# Designing an antibody against RusA

The target is the prophage-encoded Holliday junction resolvase RusA from Halanaerobium: MEKFGFVVAGRPVPAQRMTQKSKWTKRARKSLQYQRDIAWLWKKASKGKKLKGDLKLSCEFYFNDKRHGDLSNLVKAVEDGLQYANAFDNDKQIKRYGKTGIFFDDEPRVVIRIEEI

The starting antibody Fv, numbered sequentially along each chain, is: VH: EVQLQESGPSLVKPSQTLSLTCSVTGDSVTSKGWSWIRKFPGNKLEYMGYIKDERDKFYHPSLKSRISITRDTSKNQYYLQLNSVTTEDTATYYCASIRLDVWGAGTTVTVSS VL: DIVLTQSPATLSVTPGDSVSLSCRASQSVDFDLHWYQQKSHESPRLLIKYVAISMSGIPSRFSGSGSGTDFTLSINSVETEDFGMYFCQQRKGPLRTFGGGTKLEIK

The two are predicted to dock like this:
Amino acid sequence: MEKFGFVVAGRPVPAQRMTQKSKWTKRARKSLQYQRDIAWLWKKASKGKKLKGDLKLSCEFYFNDKRHGDLSNLVKAVEDGLQYANAFDNDKQIKRYGKTGIFFDDEPRVVIRIEEI
Amino acid sequence: EVQLQESGPSLVKPSQTLSLTCSVTGDSVTSKGWSWIRKFPGNKLEYMGYIKDERDKFYHPSLKSRISITRDTSKNQYYLQLNSVTTEDTATYYCASIRLDVWGAGTTVTVSS
Amino acid sequence: DIVLTQSPATLSVTPGDSVSLSCRASQSVDFDLHWYQQKSHESPRLLIKYVAISMSGIPSRFSGSGSGTDFTLSINSVETEDFGMYFCQQRKGPLRTFGGGTKLEIK
Repeated sequence: MEKFGFVVAGRPVPAQRMTQKSKWTKRARKSLQYQRDIAWLWKKASKGKKLKGDLKLSCEFYFNDKRHGDLSNLVKAVEDGLQYANAFDNDKQIKRYGKTGIFFDDEPRVVIRIEEI
Repeated sequence: EVQLQESGPSLVKPSQTLSLTCSVTGDSVTSKGWSWIRKFPGNKLEYMGYIKDERDKFYHPSLKSRISITRDTSKNQYYLQLNSVTTEDTATYYCASIRLDVWGAGTTVTVSS
Repeated sequence: DIVLTQSPATLSVTPGDSVSLSCRASQSVDFDLHWYQQKSHESPRLLIKYVAISMSGIPSRFSGSGSGTDFTLSINSVETEDFGMYFCQQRKGPLRTFGGGTKLEIK
């Protein structure tokens, strides 16, 4: 029963729907870098382990103001980052979400937990 | 680049009030919260409290009857006031950002007759 | 109050050794556990935040792990510049508390 958790510092960045124009924007580059940061911290926390079977994902997103993206796009960024890191074979393995939402305090971050169920 | 520098007396007599100033450069004192921390002889660190603004402060419970943290936006400074000091308040005092990722150089204060 | 207990109090090592420093919390701090280095005559320096996130400019030989109540700072192949005090610190509530520290010294 594998269970992992870690924090990614900085303002959470939602996944972006890419168009031909938008993919070269500063916003698109920030989104991809955020996903790479997620992947790197996953590899540190898990020592590169790949999760098998059905999974439960929890994402607590913290913001220091009320100007934030949609929750669904924020979760998508975490899933894409974890997929990029080979944390699992297919995001269809994610069958359940745990504690997931948008929260507010003075330090922007995301707390990510993922476990085999 | 944010820089913090403590200033104030190096020697204070028992029962007096310790007053320290932290000068902030490279950022506005209003842009974030700011902390005071002290290190006792023997390397024990104690978080004393913070100020985010005039209505959002925190003080260590053991100090709250005699501590005050304030700021002056026109001077870009924030302050520590600790009343009724004893020799047990002898320490190196640090100012720091509220996240404790930027620290001043520290100033050693001795409380002695 | 959340009490952080660091062990050992002192580590005497030769440069090139790999070491682990322990921090135990009296109750869960989730991932709000941070590591500081303080060398003689210097202010504390934040090394690692949120258990495992290295600050900019921190050598890769420093790494952190753990969650909840048990945390570890690892230094792979200690260098002479690494000798000094190491503190863990929690920020789960407004009252931050520090561990008692581990002194890393040359054998």

All structures and binding effects here are computed predictions, not experimental measurements.

## Variant 1

Q: Heavy-chain Ile98 and Arg99 lie against target Asp106. Light-chain Tyr50 touches target Val7, Glu107 and Arg109, and light-chain Arg91 forms a salt bridge with that glutamate. What does heavy-chain I98T + R99I with light-chain Y50P + R91E do?

A: It is predicted to bind far more weakly than the parent sequence, the best design so far, and has no reliable pose. Losing two positive charges and adding a negative one probably suits this acidic loop badly.

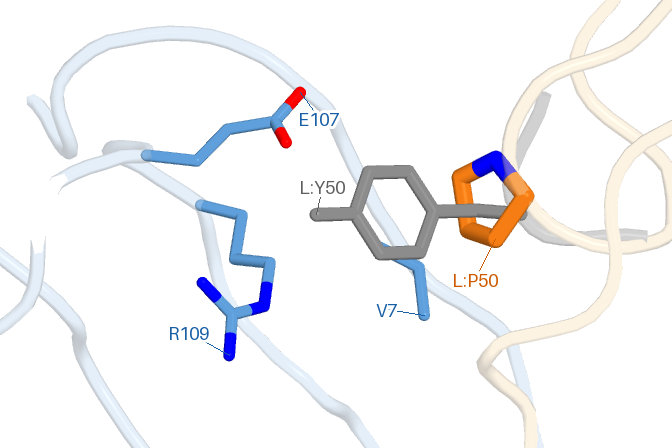
Light-chain Y50P laid onto the parent's pose, with the old side chain gray, the new one orange and target Val7, Glu107 and Arg109 blue. Only one of the repeated predictions is pictured each time, with dashes for its possible hydrogen bonds; the discussion ignores those that don't recur across predictions.

## Variant 2

Q: Light-chain Phe31 covers the target strand from Gly5 to Val7, Ala52 hydrogen-bonds through its backbone to target Lys44, and Ser54 makes no steady contact. How does light-chain F31H + A52I + S54R fare with heavy-chain R99F?

A: This is a poorer predicted binder. Light-chain Ile52 reaches target Leu41 and Ala45, and heavy-chain Phe99 meets the acidic loop. However, light-chain His31 holds only target Gly5, light-chain Ile53 leaves the strand, and light-chain Arg54 may repel target Lys44.

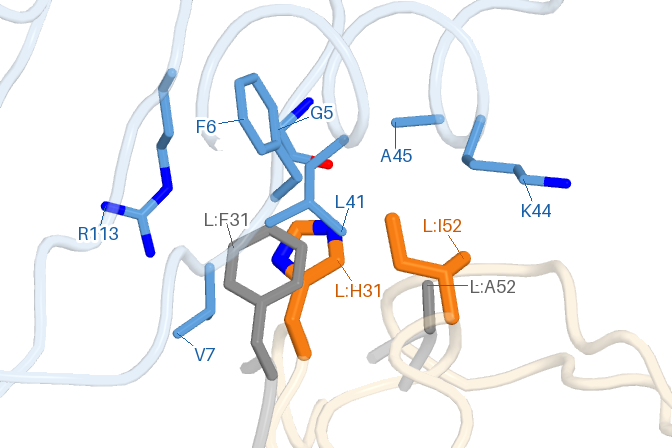
Light-chain F31H + A52I near target Gly5, Phe6, Val7, Leu41, Lys44 and Ala45.

## Variant 3

Q: Light-chain Asp30 pairs with target Arg113, while Phe31 and Ile53 both cover target Val7. What follows from light-chain D30G + F31W + I53E with heavy-chain R99I?

A: The variant is predicted to bind much more weakly, with no dependable pose. Removing a salt bridge and pushing a charge into a hydrophobic patch could both contribute.

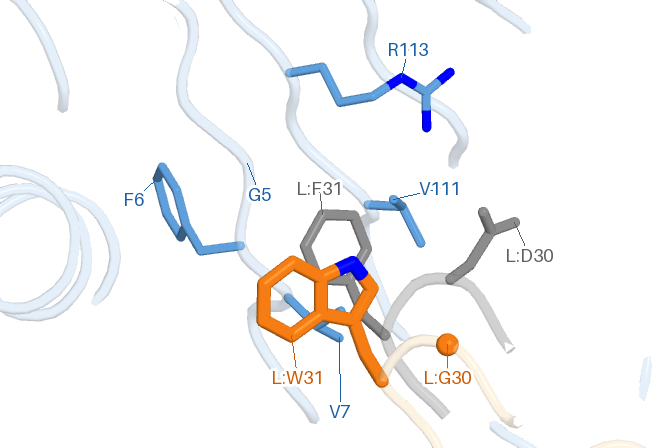
Light-chain F31W + D30G near target Gly5, Phe6, Val7, Val111 and Arg113.

## Variant 4

Q: Light-chain Phe31 also reaches target Val111, while Ser54 sits free. What about light-chain F31L + S54H?

A: Predicted binding is about the same. Leu31 loses target Val111 but still covers Gly5 to Val7, and His54 grazes target Lys44. Leucine seems an adequate hydrophobic stand-in here.

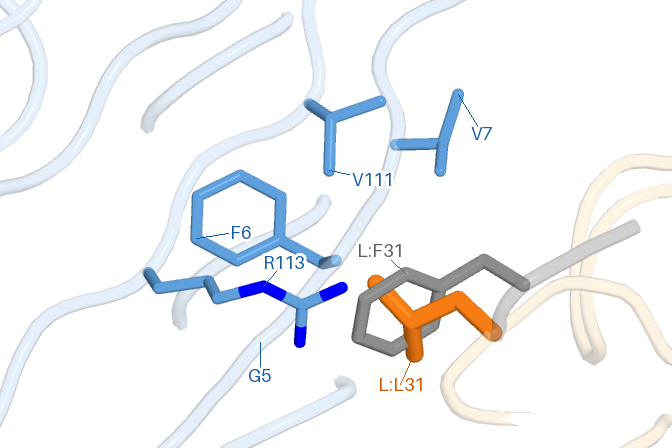
Light-chain F31L near target Gly5, Phe6, Val7 and Val111.

## Variant 5

Q: Light-chain Phe31 and Tyr50 rest on the target's strands, and Tyr50 and Arg91 both engage target Glu107. How does light-chain F31I + Y50E + S54G + R91Y compare?

A: A far poorer predicted binder results, without a trustworthy pose. The substitutions plausibly leave target Glu107 facing a like charge instead of its two partners.

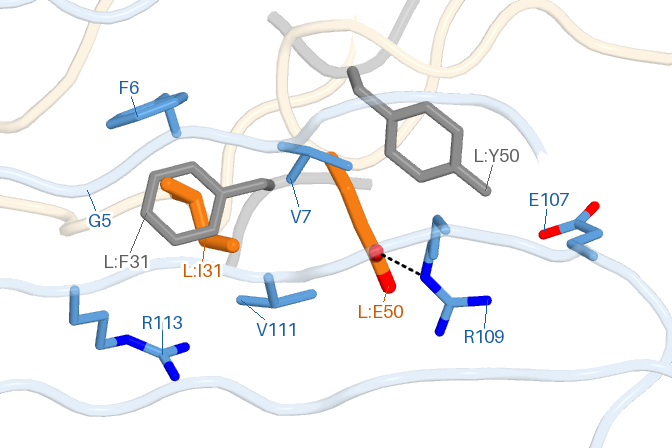
Light-chain F31I + Y50E near target Phe6, Val7, Glu107 and Arg109.

## Variant 6

Q: Heavy-chain Lys52 pairs with target Asp106, while Lys32 and Asp53 make no steady contact. Light-chain Ala52 sits by target Lys44. What comes of heavy-chain K32N + K52R + D53S with light-chain A52Y?

A: It is predicted to bind more tightly and becomes the parent sequence. Heavy-chain Arg52 keeps the salt bridge, and light-chain Tyr52 packs against target Phe6, Lys44 and Ala45, although light-chain Ile53 loses some strand contact. The ring may help by filling space between strand and helix.

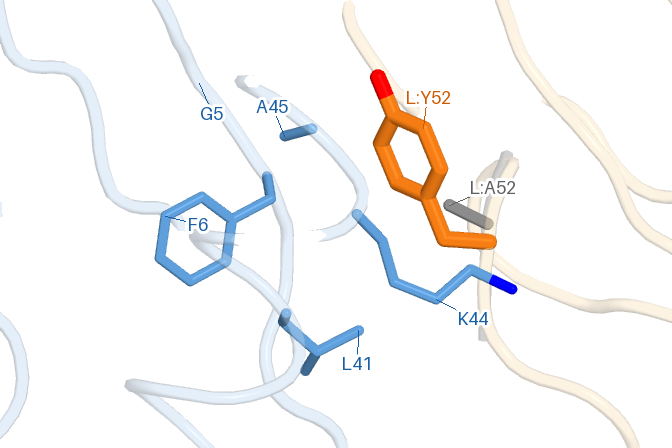
Light-chain A52Y near target Phe6, Leu41, Lys44 and Ala45.

## Variant 7

Q: Light-chain Asp30 pairs with target Arg113, and Tyr50 spans target Val7, Glu107 and Arg109. What is the effect of light-chain D30Q + Y50G?

A: Binding is predicted to be far weaker, and no convincing pose emerges. Glutamine lacks the charge for a salt bridge and glycine has no side chain, so two anchors are probably lost together.

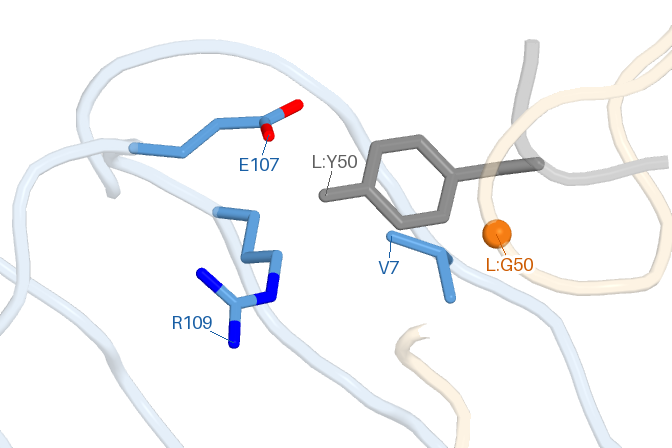
Light-chain Y50G near target Val7, Glu107 and Arg109.

## Variant 8

Q: Heavy-chain Ile98 only brushes target Asp106, and light-chain Ile53 now rests on target Leu41. Where does heavy-chain I98L with light-chain I53T lead?

A: It gives a better predicted binder, and both substitutions carry forward. Heavy-chain Leu98 makes no steady contact, while light-chain Thr53 lightly touches target Val7, Trp40 and Leu41. Light-chain Lys49 and Tyr50 gain target Ala9, perhaps because threonine leaves more room. Some contacts with the acidic loop disappear, so the gain is not clearly explained.

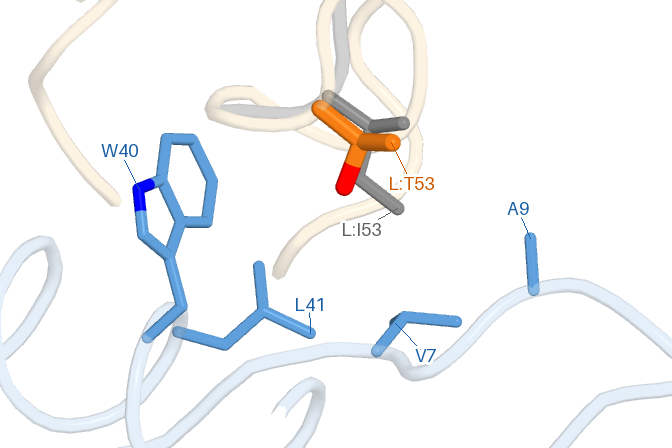
Light-chain I53T near target Val7, Ala9, Trp40 and Leu41.

## Variant 9

Q: Heavy-chain Thr30 is free and Arg52 touches target Asp106. Light-chain Asp30 pairs with target Arg113, and Phe31 covers target Gly5 to Val7. What happens with heavy-chain T30S + R52K and light-chain D30E + F31W?

A: This variant is predicted to bind more tightly and is the new parent sequence. Heavy-chain Lys52 and light-chain Glu30 form salt bridges with target Asp106 and Arg113, respectively. Light-chain Trp31 spreads over target Phe4, Gly5, Phe6, Val111 and Arg113, hydrogen-bonding to the Gly5 backbone. Glycine likely leaves room for this broad ring, suggesting that variant 3 suffered from its other substitutions.

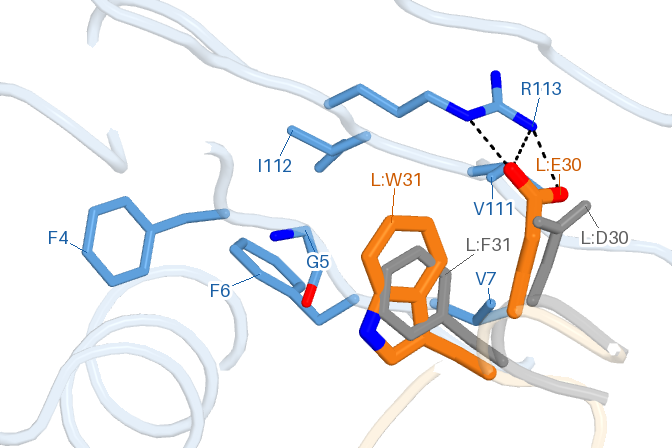
Light-chain F31W + D30E near target Phe4, Gly5, Phe6, Val111 and Arg113.

## Variant 10

Q: Light-chain Glu30 pairs with target Arg113, and Tyr50 lies on target Val7, Ala9 and Arg109. How does light-chain E30M + Y50M perform?

A: It is a much poorer predicted binder, with an uncertain pose. Methionine offers length, but neither the charge nor the flat ring these sites appear to favor.

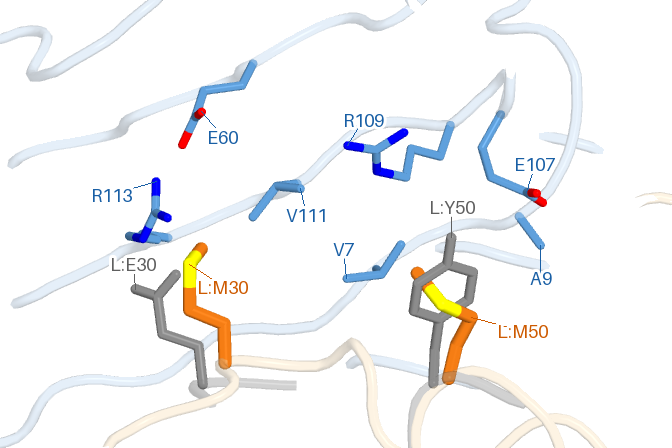
Light-chain Y50M + E30M laid onto the parent's pose, near target Val7, Ala9, Arg109 and Arg113.

## Variant 11

Q: Light-chain Trp31 spans two target strands, while Tyr52 touches target Phe6, Leu41, Lys44 and Ala45. What does light-chain W31F + Y52R change?

A: The variant is predicted to bind far more weakly. Phe31 loses target Phe4, Arg113 and the Gly5 hydrogen bond, while Arg52 keeps only target Lys44 and Ala45. Reduced packing at both sites is the likely cause.

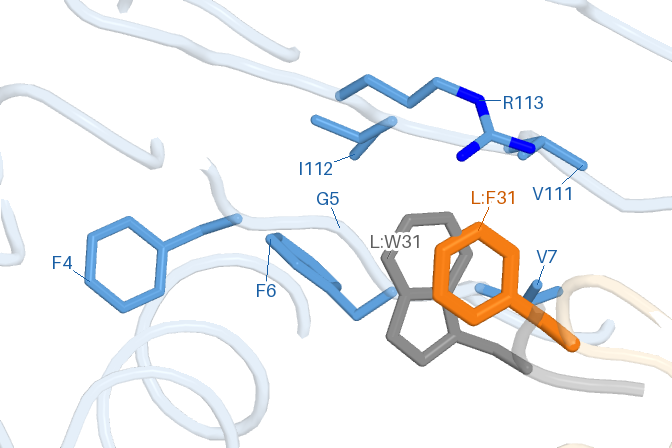
Light-chain W31F near target Phe4, Gly5, Phe6, Val111 and Arg113.

## Variant 12

Q: Light-chain Tyr50 lies against target Arg109, and Tyr52 sits between the target's strand and helix. What is the result of light-chain Y50K + Y52F?

A: Predicted binding is much weaker, and no pose is credible. Lysine may be repelled by target Arg109, though the lost hydroxyl at light-chain position 52 cannot be judged separately.

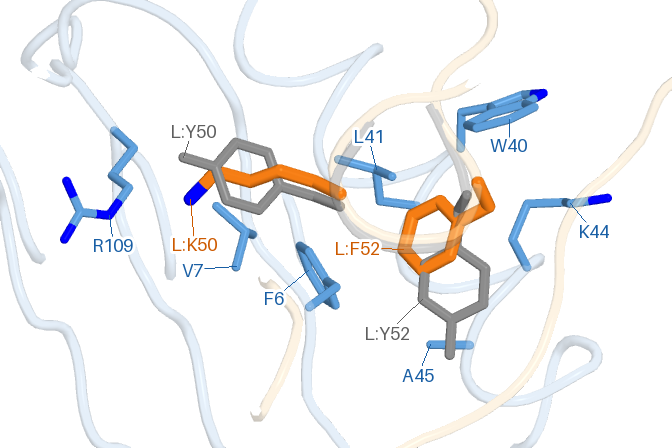
Light-chain Y52F + Y50K laid onto the parent's pose, near target Phe6, Val7, Leu41, Lys44 and Arg109.

## Variant 13

Q: Heavy-chain Lys52 and light-chain Glu30 hold target Asp106 and Arg113, while light-chain Tyr50 and Tyr52 supply packing. How does heavy-chain K52R with light-chain E30Q + Y50F + Y52W fare?

A: It is a far poorer predicted binder. Heavy-chain Arg52 keeps its salt bridge, and both new rings keep their contacts and extend them, to target Glu107 and Trp40. Light-chain Gln30 loses target Arg113, the clearest suspect, but the contacts hardly explain so large a drop.

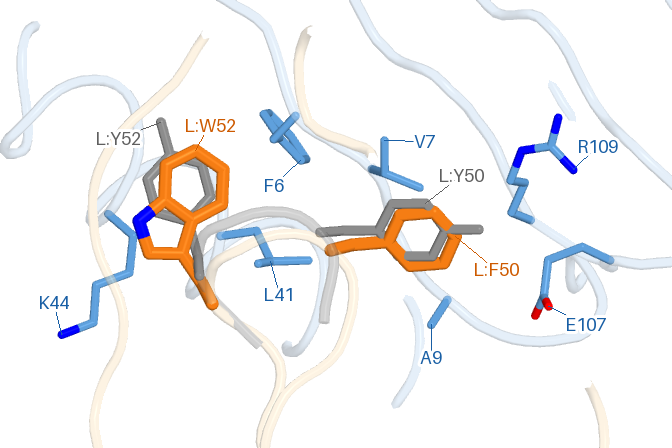
Light-chain Y52W + Y50F near target Phe6, Val7, Leu41, Lys44, Glu107 and Arg109.

## Variant 14

Q: Heavy-chain Lys52 pairs with target Asp106 and Arg99 skims the same loop. Light-chain Trp31 and Tyr52 flank target Phe6. What follows from heavy-chain K52N + R99E with light-chain W31L + Y52N?

A: This one is predicted to bind much more weakly and lacks a reliable pose. It probably suffers from both smaller packing side chains and a negative charge facing the acidic loop.

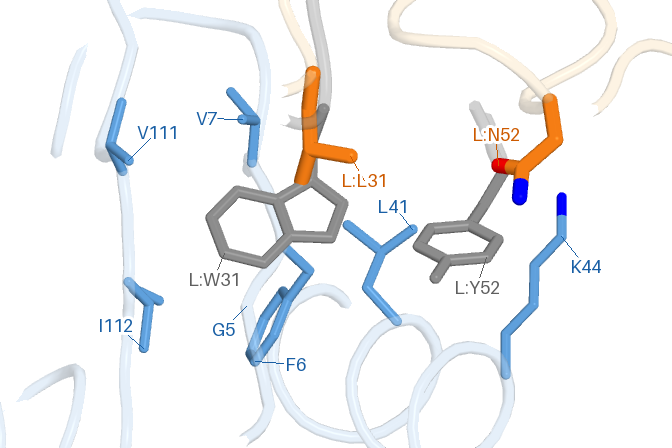
Light-chain W31L + Y52N near target Gly5, Phe6, Leu41 and Lys44.

## Variant 15

Q: Heavy-chain Lys52 and Arg99 face the target's acidic loop, light-chain Glu30 holds target Arg113, and light-chain Tyr52 links strand and helix. What about heavy-chain K52S + R99F with light-chain E30D + Y52I?

A: The result is a far poorer predicted binder. Light-chain Asp30 keeps its salt bridge and target Glu107 gains partners. Yet heavy-chain Ser52 only grazes target Asp106 and light-chain Ile52 misses target Phe6, losses that may outweigh the gains.

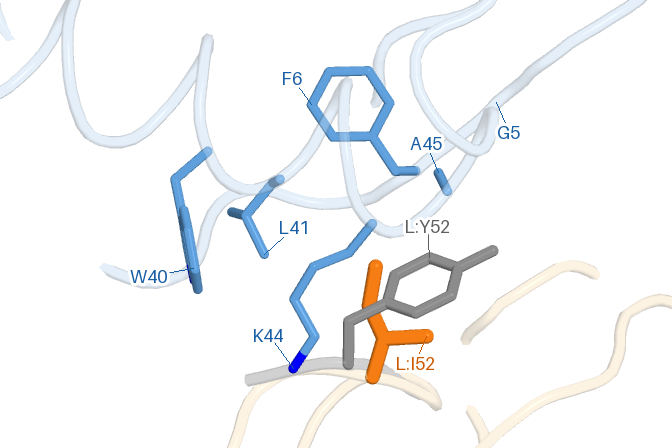
Light-chain Y52I near target Phe6, Leu41, Lys44 and Ala45.

## Variant 16

Q: Light-chain Trp31 covers the target strands around Gly5, whereas heavy-chain Ser30 and light-chain Lys92 and Leu95 make no steady contact. How does heavy-chain S30T with light-chain W31L + K92Y + L95N compare?

A: It is predicted to bind more weakly. Light-chain Leu31 covers only target Gly5 to Val7, without the hydrogen bond, and the other new residues stay off the target. Leucine roughly matched phenylalanine in variant 4 but apparently falls short of tryptophan.

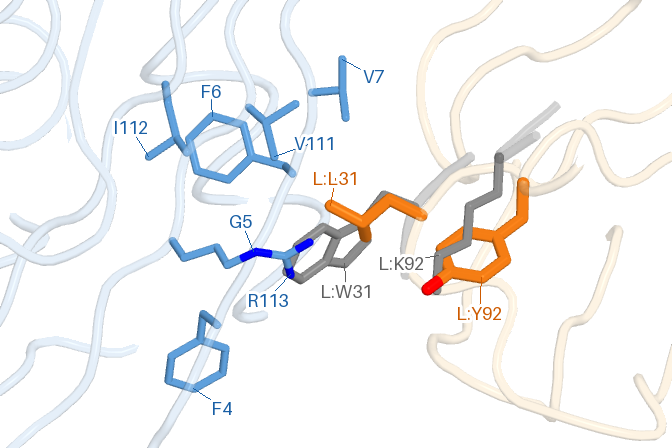
Light-chain W31L + K92Y, with target Phe4, Gly5, Phe6, Val111 and Arg113.

## What the target wants

Variant 9 is the best design, a far better predicted binder than the start, with a confidently modelled interface. It carries heavy-chain T30S + K32N + D53S + I98L and light-chain D30E + F31W + A52Y + I53T.

Its sequence is: VH: EVQLQESGPSLVKPSQTLSLTCSVTGDSVSSNGWSWIRKFPGNKLEYMGYIKSERDKFYHPSLKSRISITRDTSKNQYYLQLNSVTTEDTATYYCASLRLDVWGAGTTVTVSS VL: DIVLTQSPATLSVTPGDSVSLSCRASQSVEWDLHWYQQKSHESPRLLIKYVYTSMSGIPSRFSGSGSGTDFTLSINSVETEDFGMYFCQQRKGPLRTFGGGTKLEIK

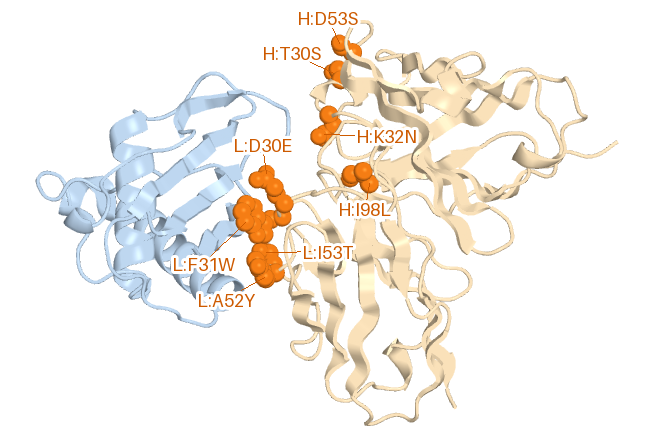
The final complex, with the target pale blue, the binder pale orange and side chains that differ from the start as orange spheres.

No substitution was tried alone, so each preference is an inference. The predictions favor three light-chain aromatics: Trp31 over the strands at target Gly5, Tyr50 on target Val7, Ala9 and Arg109, and Tyr52 between target Phe6 and the helix bearing Leu41, Lys44 and Ala45. They also favor two charge pairs: an acid at light-chain position 30 for target Arg113, and a basic residue at heavy-chain position 52 for target Asp106.

They disfavor shrinking those rings, neutralizing either charge, or placing acids against the target's Asp106–Glu107 loop. Every variant that replaced light-chain Tyr50 or removed the acid at light-chain position 30 was a far poorer predicted binder.